The starting design is a nanobody directed against a YbgC/FadM family acyl-CoA thioesterase from Pseudomonadota.

Target sequence: MANVLKKFTYQTKIYYEDTDAGGIVYYANYLKYFERARTELIYSFGYNHKELNDKFDIKIVVHKFSITYKKPIFFEDKIIVESFVRDVSNLRIEMAQNVLRDKEVLAEAMVELVTIDNMGKPKIIPEDLKVKLSSCIQLKT

Starting nanobody: QVQLQESGGGLVQAGGSLRLSCAASGSIAGANFLTWYRQAPGKQREWVATMLSNGSTTYASSVEGRFTLSRDNAKNTVYLQMNSLKPEDTAVYYCNLVLENTAYWGQGTQVTVSS

A model of the two together, with the target as the first chain:
């Protein structure tokens, strides 16, 4: 059975503070766009990071991140970050994230997130959050 | 801005049934998730059941087989049918709708199951 990945989108535009002297987005700023997109995804599941921390003693942190820069992002571009949940376990979330301008892919990334408590120990994802994340991987209409 | 109003709570003897309703002031057709939570005094909020974005339903293990989640998009209403109720099901039940990254909550309805 083929899985259908639910697509999450986050749209933003590029300001001077994002760019270097040539009007191109500084490579490190891509991480900010990916992080903001993931935060919006968490909101769409009915959570926020403060609630996860304060009520569940859970922090979601990046364990591994890789990015391929395909084309530059320019000053005043309108970009879309697409995010997909690829896999989820009790302690780990694997995601793919892409940056687009219109239909053109500008960057591709893979991110592995882990859940830890306030002491840095592994912490199991809340059951309904895990169910919601898992629902993004499976085909159903 | 969506407002949610729960109804259908009350006092019931163990083994009995109740049907909770959650009426939304706007369309629920585009909701990311439609969820019931419950909270007993002195306890943390507990997940009960979720209707996923693809229309399928999933349940906490403590209620699976006894509770059934459904919806009526024409009435913008979510239902929780609760059968074979136990004293442990006593709680305030909250409806939650997530639409466009925003979570909306009802005020809750009390369910009390006597032994």
């Amino acid at each position: 059975m083929a899985n259908v990945l639910k697509k999450f989108t986050y749209q933003t535009k590029i300001y001077y503070e994002d760019t270097d002297a040539g009007g191109i987005v500084y490579y490190a700023n891509y991480l900010k766009y990916f992080e903001r997109a993931r935060t919006e995804l968490i909101y769409s599941f009915g959570y926020n990071h403060k609630e996860l921390n304060d009520k569940f003693d859970i922090k979601i942190v990046v364990h591994k991140f890789s990015i391929t820069y395909k084309k530059p992002i320019f000053f005043e571009d309108k970009i879309i970050v697409e995010s997909f949940v690829r896999d989820v376990s009790n302690l780990r979330i694997e995601m793919a994230q892409n940056v687009l301008r219109d239909k053109e892919v500008l960057a591709e990334a893979m991110v592995e997130l882990v859940t830890i408590d306030n002491m840095g120990k592994p912490k199991i994802i809340p059951e309904d959050l895990k169910v919601k994340l898992s629902s993004c991987i499976q085909l159903k209409t | 801005q969506v407002q949610l109003q729960e109804s259908g709570g009350g006092l019931v003897q163990a083994g009995g049934s109740l049907r909770l309703s959650c009426a939304a002031s706007g369309s629920i057709a585009g909701a990311n998730f439609l969820t019931w939570y419950r909270q007993a005094p002195g306890k943390q909020r507990e997940w009960v059941a979720t209707m996923l974005s693809n229309g399928s339903t999933t349940y906490a293990s403590s209620v699976e087989g006894r509770f059934t989640l459904s919806r009526d998009n024409a009435k913008n209403t979510v239902y929780l049918q609760m059968n074979s109720l136990k004293p442990e099901d006593t709680a305030v039940y909250y409806c939650n709708l997530v639409l466009e990254n925003t979570a909306y909550w009802g005020q809750g309805t009390q369910v009390t199951v006597s032994s």

Residues are numbered sequentially along each chain, without an antibody numbering scheme. The nanobody lies mainly against two helical stretches of the target. Its CDR1 and CDR3 loops meet target Tyr43, Ser44 and Phe45, while CDR1, CDR2 and framework residues Tyr37 and Trp47 cover the stretch from target Glu127 to Ser135. Framework Gln44 and Arg45 reach target Lys55 and Glu51. All structures and binding effects described here are computed, not measured.

The first variant combines Asn32→Gln in CDR1 with Leu52→Phe in CDR2. Asn32 hydrogen-bonds to the backbone of target Ser44, and Leu52 rests against target Ser135. We would call the pair a loss for predicted binding. No reliable pose emerges, and either larger side chain could be responsible.

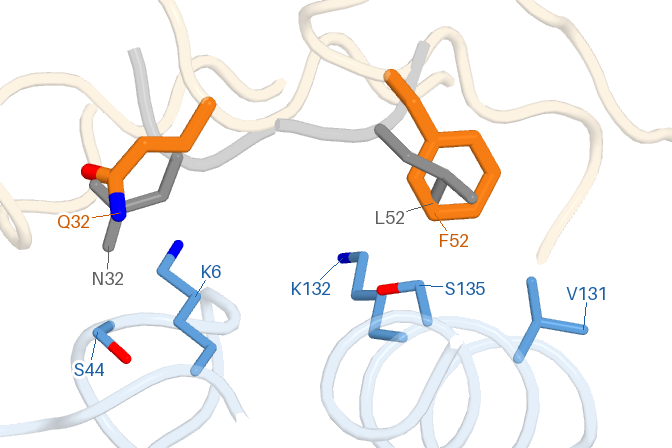
Asn32→Gln and Leu52→Phe near target Ser44 and Ser135, with old side chains in gray, new ones in orange and target residues in blue. Only one of the repeated predictions is pictured each time, with dashes for its possible hydrogen bonds; the text counts only contacts that most of the models share.

Phe33→Val changes a CDR1 residue that lies against target Ser44, Phe45 and Lys132. Our model suggests that it greatly hinders recognition. The complex cannot be placed with confidence, plausibly because valine is too short to bridge the two helical stretches as the ring does.

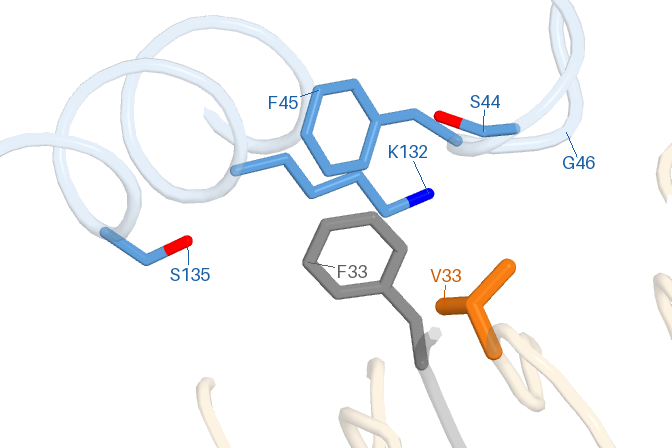
Phe33→Val beside target Ser44, Phe45 and Lys132.

Asn32→Lys comes with Asn101→Ile, which replaces a CDR3 residue touching target Tyr43 and Ser44. With both in place, the binder is predicted to underperform the starting design. Its pose is uncertain, so the contacts offer no explanation.

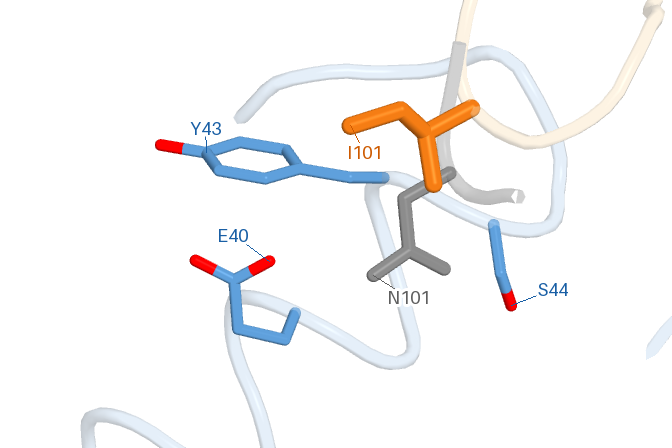
Asn101→Ile near target Glu40, Tyr43 and Ser44.

Ser53→Met and Thr58→Val both fall in CDR2, where Ser53 makes no steady contact and Thr58 touches target Val131. Once they are made, the binder is expected to grip more tightly, and both are carried forward. Met53 reaches target Lys6, and Val58 stays against Val131. Added nonpolar contact may explain the gain, though neither mutation is tested alone.

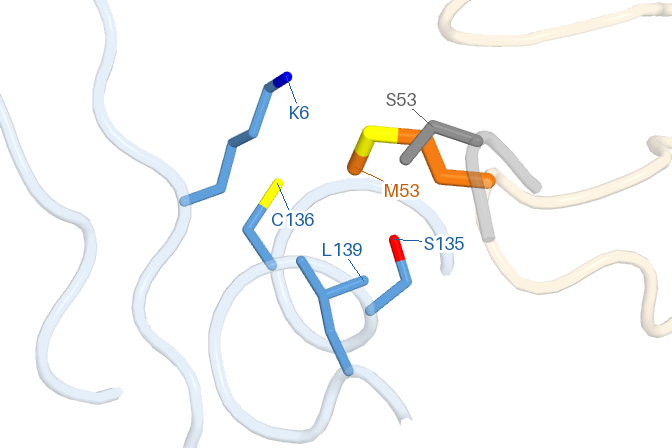
Ser53→Met with target Lys6, Ser135 and Cys136.

Phe33→Trp enlarges the ring that meets target Ser44, Phe45 and Lys132. Versus the best design so far, this variant is predicted to bind about equally well, and Phe33 stays. Tryptophan keeps the Phe45 and Lys132 contacts and hydrogen-bonds to the Ser44 backbone. Taken with the valine result, this suggests that a large aromatic face is what counts.

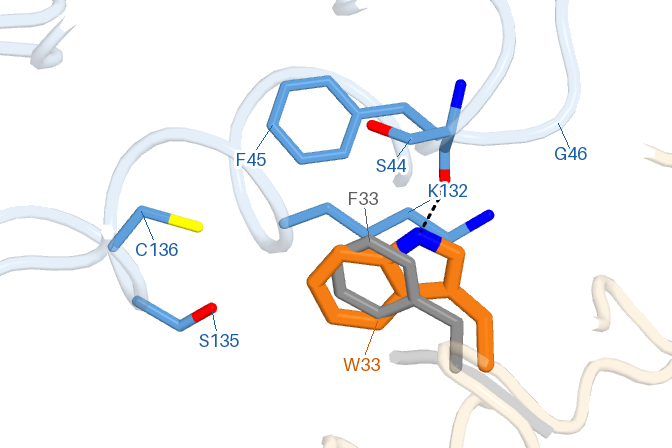
Phe33→Trp among target Ser44, Phe45 and Lys132.

Thr35→Glu and Thr50→Lys replace two threonines that graze target Lys132, with Thr50 also brushing Asp128. We would call this a heavy loss for predicted binding. No dependable pose is found. Although the new charges look complementary to the target's, long charged side chains may be hard to bury here.

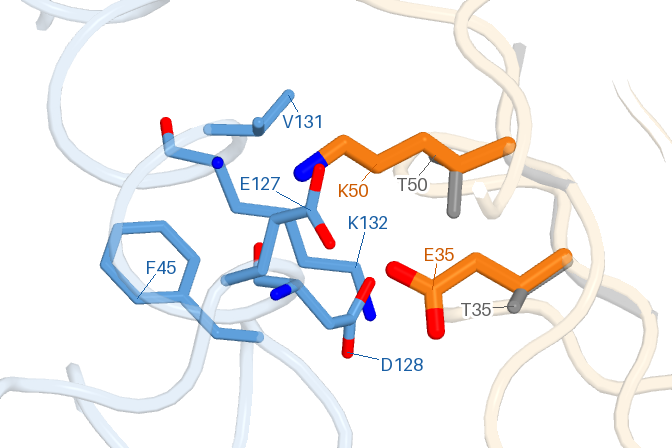
Thr35→Glu and Thr50→Lys, laid onto the earlier design's pose, near target Asp128 and Lys132.

Asn32→Arg alters a residue that only skims target Ser44 in the best design so far. Our model suggests that recognition is essentially unaffected, and the mutation is not kept. Arg32 reaches target Phe8, while the binder's Met53 shifts from target Lys6 to Leu5, apparently an even exchange.

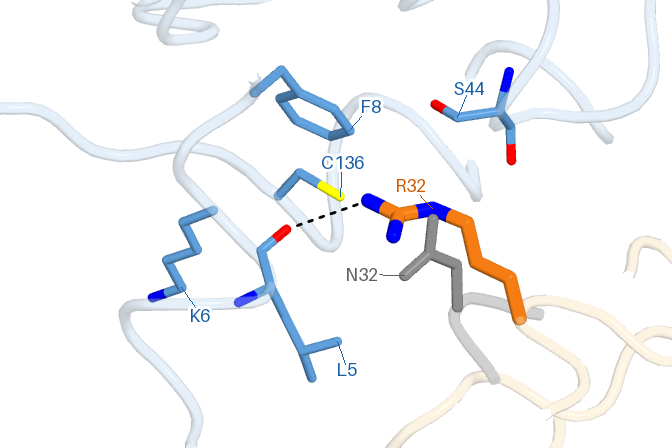
Asn32→Arg with target Leu5, Lys6, Phe8 and Ser44.

Asn96→Gln lengthens a CDR3 side chain that has no steady target contact. With it in place, the binder is predicted to far outperform the best design so far, and it is carried forward. Gln96 hydrogen-bonds to the backbone of target Gly46. The extra methylene probably brings the amide within reach of this loop, where glycine leaves the main chain accessible.

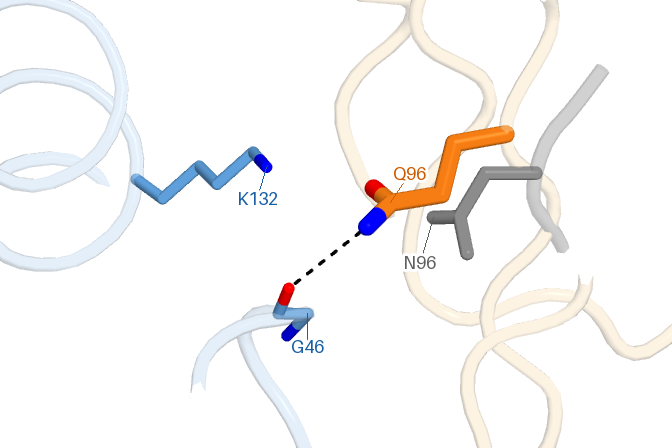
Asn96→Gln with target Gly46 and Lys132.

Asn32→Tyr replaces an amide that, in the updated design, hydrogen-bonds to the backbone of target Ser44. Once this is done, the binder is expected to grip far more loosely. Tyr32 merely leans on Ser44, and the binder's Tyr37 loses its hydrogen bond to target Lys132. The rigid ring may unsettle the wider interface.

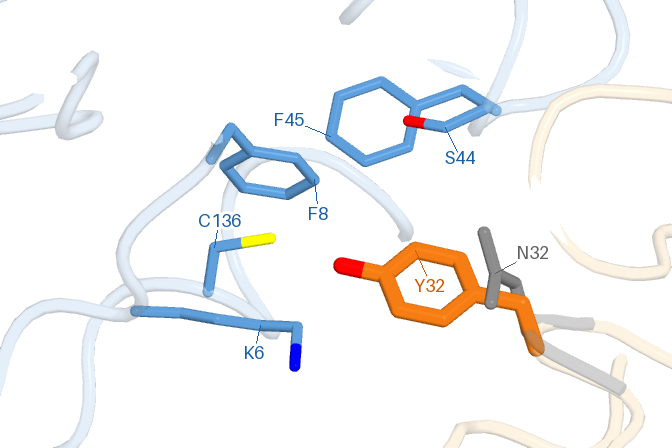
Asn32→Tyr near target Phe8, Ser44 and Phe45.

Phe33→Glu is paired with Glu100→Tyr. Phe33 contacts target Phe45 and Lys132, whereas Glu100 in CDR3 just grazes target Ser44. Versus the best design so far, this variant is predicted to be much the weaker binder. Its placement is unreliable. Loss of the ring at position 33 would fit the earlier results, but Tyr100 may contribute.

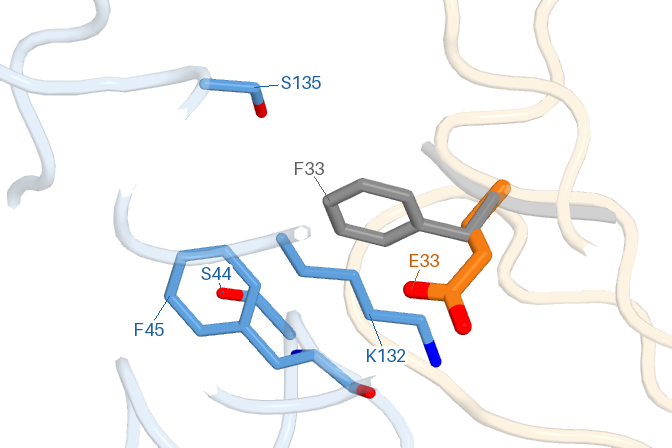
Phe33→Glu, laid onto the earlier design's pose, near target Phe45 and Lys132.

Asn32→Leu swaps the amide bonded to the target's Ser44 backbone for a nonpolar group of similar size. We would call it a large loss for predicted binding. Leu32 meets target Lys6 and Phe8 instead. The binder's Gln96 trades target Gly46 for Lys132, Asn101 loses a hydrogen bond to target Glu40, and Leu52 leaves Lys132. Position 32 may help hold the loops in register, although arginine's tolerance in an earlier background shows that asparagine is not always required.

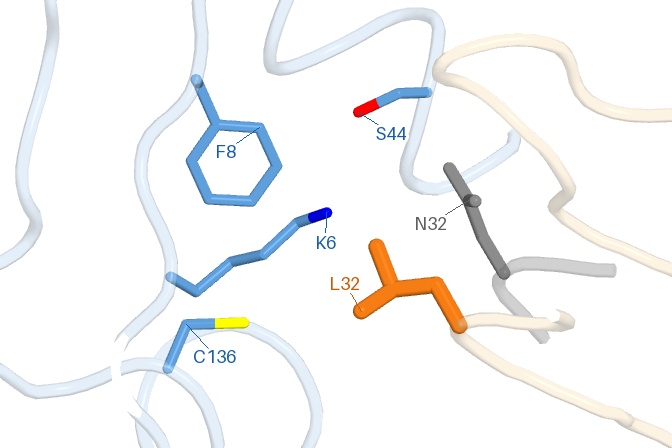
Asn32→Leu with target Lys6, Phe8 and Ser44.

Thr35→Gln and Gln96→Trp change a residue lightly touching target Lys132 and the one bonded to the target's Gly46 backbone. Our model suggests that together they severely hinder recognition. No trustworthy pose results. Loss of the Gly46 bond and crowding at either site are plausible causes that cannot be separated.

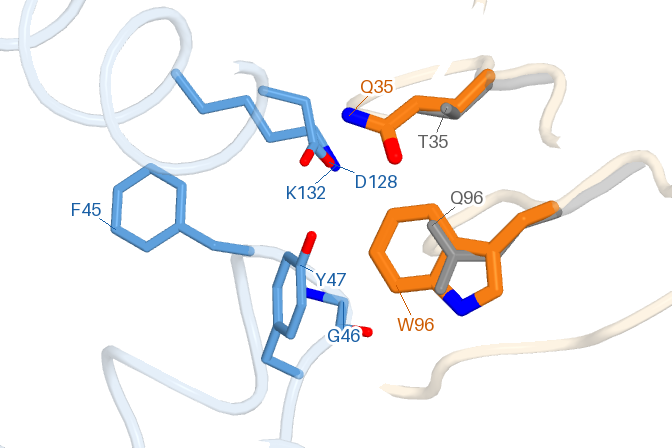
Thr35→Gln and Gln96→Trp, laid onto the earlier design's pose, near target Gly46 and Lys132.

Glu100→Asn removes a charge that only brushes target Ser44. With it in place, the binder is predicted to match the best design so far, which is retained. Asn100 has no steady contact, while neighboring Asn101 gains contacts with target Ser44 and the Glu40 backbone. Position 100 seems peripheral.

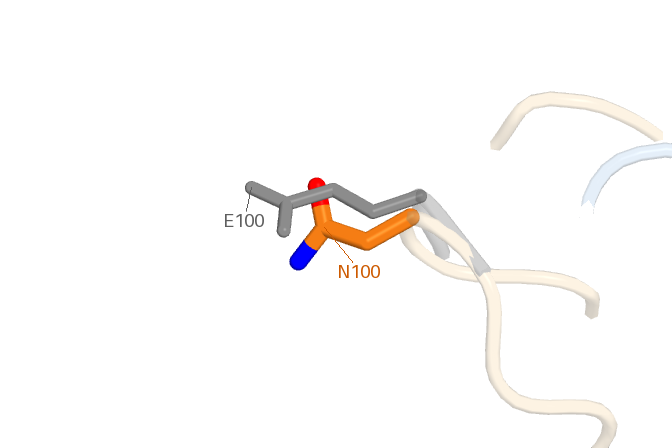
Glu100→Asn, with no target residue close enough to be drawn.

Met53→Ser and Val58→Ser replace residues that contact, respectively, target Lys6 and Cys136, and target Val131. Once both are made, the binder is expected to grip much more loosely. Ser58 still touches Val131, but Ser53 loses its partners. The binder's Trp47 and Thr50 gain hydrogen bonds to target Asp128, while Tyr37 and Leu52 give up contacts on that helix. The new polar bonds apparently cannot offset these losses.

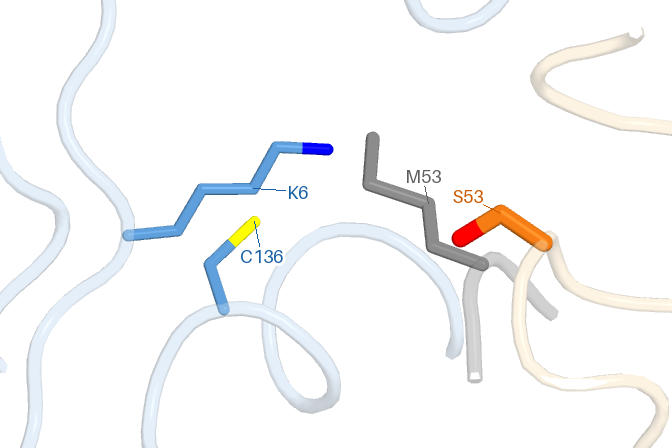
Met53→Ser near target Lys6 and Cys136.

Thr50→Ala and Val58→Ala shorten two CDR2 residues, one grazing target Lys132 and the other resting on target Val131. Versus the best design so far, this variant is predicted to be the stronger binder, and both mutations are carried forward. The alanines make only slight contact, but the binder's Trp47 and Leu52 now meet Val131, and Thr35 hydrogen-bonds to Lys132. Smaller side chains may let the helix settle closer. This also hints that the preceding variant suffered from losing methionine or from serine's polarity, more than from reduced size at 58.

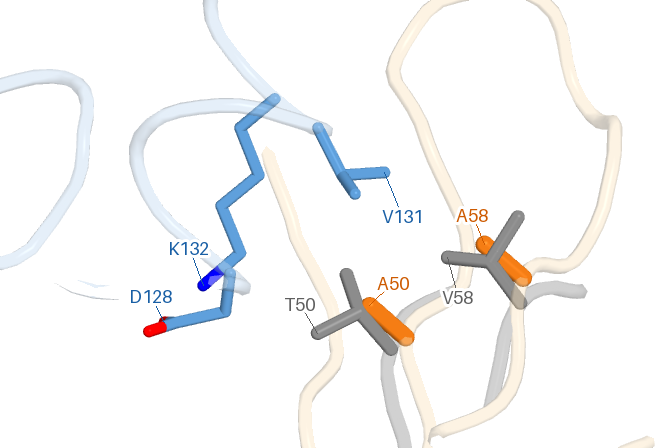
Thr50→Ala and Val58→Ala beside target Asp128, Val131 and Lys132.

Glu100→Gly and Asn101→Ser alter CDR3, where Glu100 skims target Ser44 and Asn101 hydrogen-bonds to target Glu40 and touches Tyr43. We would call the pair neutral for predicted binding, and it is not kept. Gly100 still grazes Ser44, and Ser101 preserves both contacts, suggesting that a small polar side chain suffices.

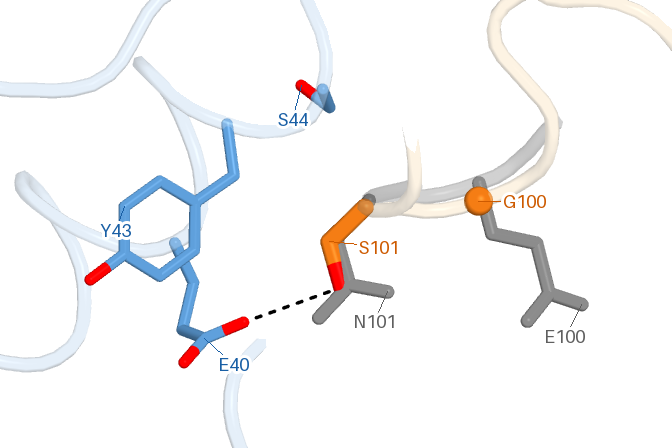
Glu100→Gly and Asn101→Ser near target Glu40, Tyr43 and Ser44.

The best design overall carries Thr50→Ala, Ser53→Met, Thr58→Ala and Asn96→Gln. It has a confidently modelled interface and is predicted to bind far better than the starting nanobody.

Final nanobody: QVQLQESGGGLVQAGGSLRLSCAASGSIAGANFLTWYRQAPGKQREWVAAMLMNGSTAYASSVEGRFTLSRDNAKNTVYLQMNSLKPEDTAVYYCQLVLENTAYWGQGTQVTVSS

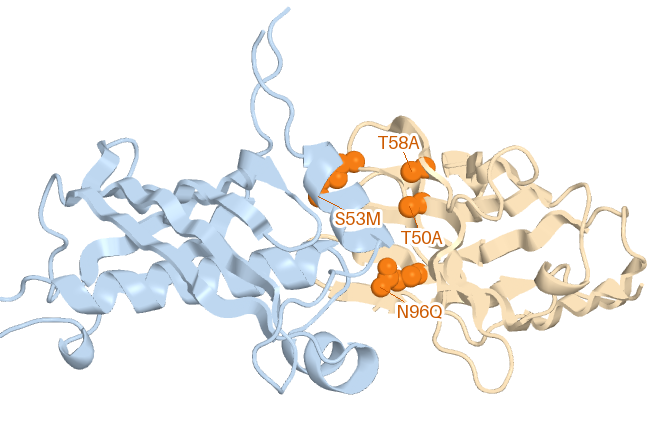
The whole final complex, with the target in pale blue, the binder in pale orange and side chains that differ from the start as orange spheres.

Against this target, the predictions favor a binder that hydrogen-bonds to the backbone around target Ser44 and Gly46 while fitting closely along the helix bearing Asp128, Val131 and Lys132. Gln96 supplies the Gly46 bond and Asn32 the Ser44 bond. Position 33 calls for an aromatic ring, phenylalanine or tryptophan, against target Phe45 and Lys132. On evidence from paired mutations, the favored choices are methionine at 53, reaching target Lys6, Phe8 and Cys136, small residues at 50 and 58, and a small polar residue at 101 facing target Glu40. Tyr37 and Trp47, never mutated, line the helix alongside Thr35 and Leu52, while position 100 tolerates asparagine or glycine.

The predictions argue against leucine or tyrosine at 32 and against losing the ring at 33. Less certainly, because these changes came in pairs, they disfavor long side chains at 35 and 50, tryptophan at 96, and serines at 53 and 58 together.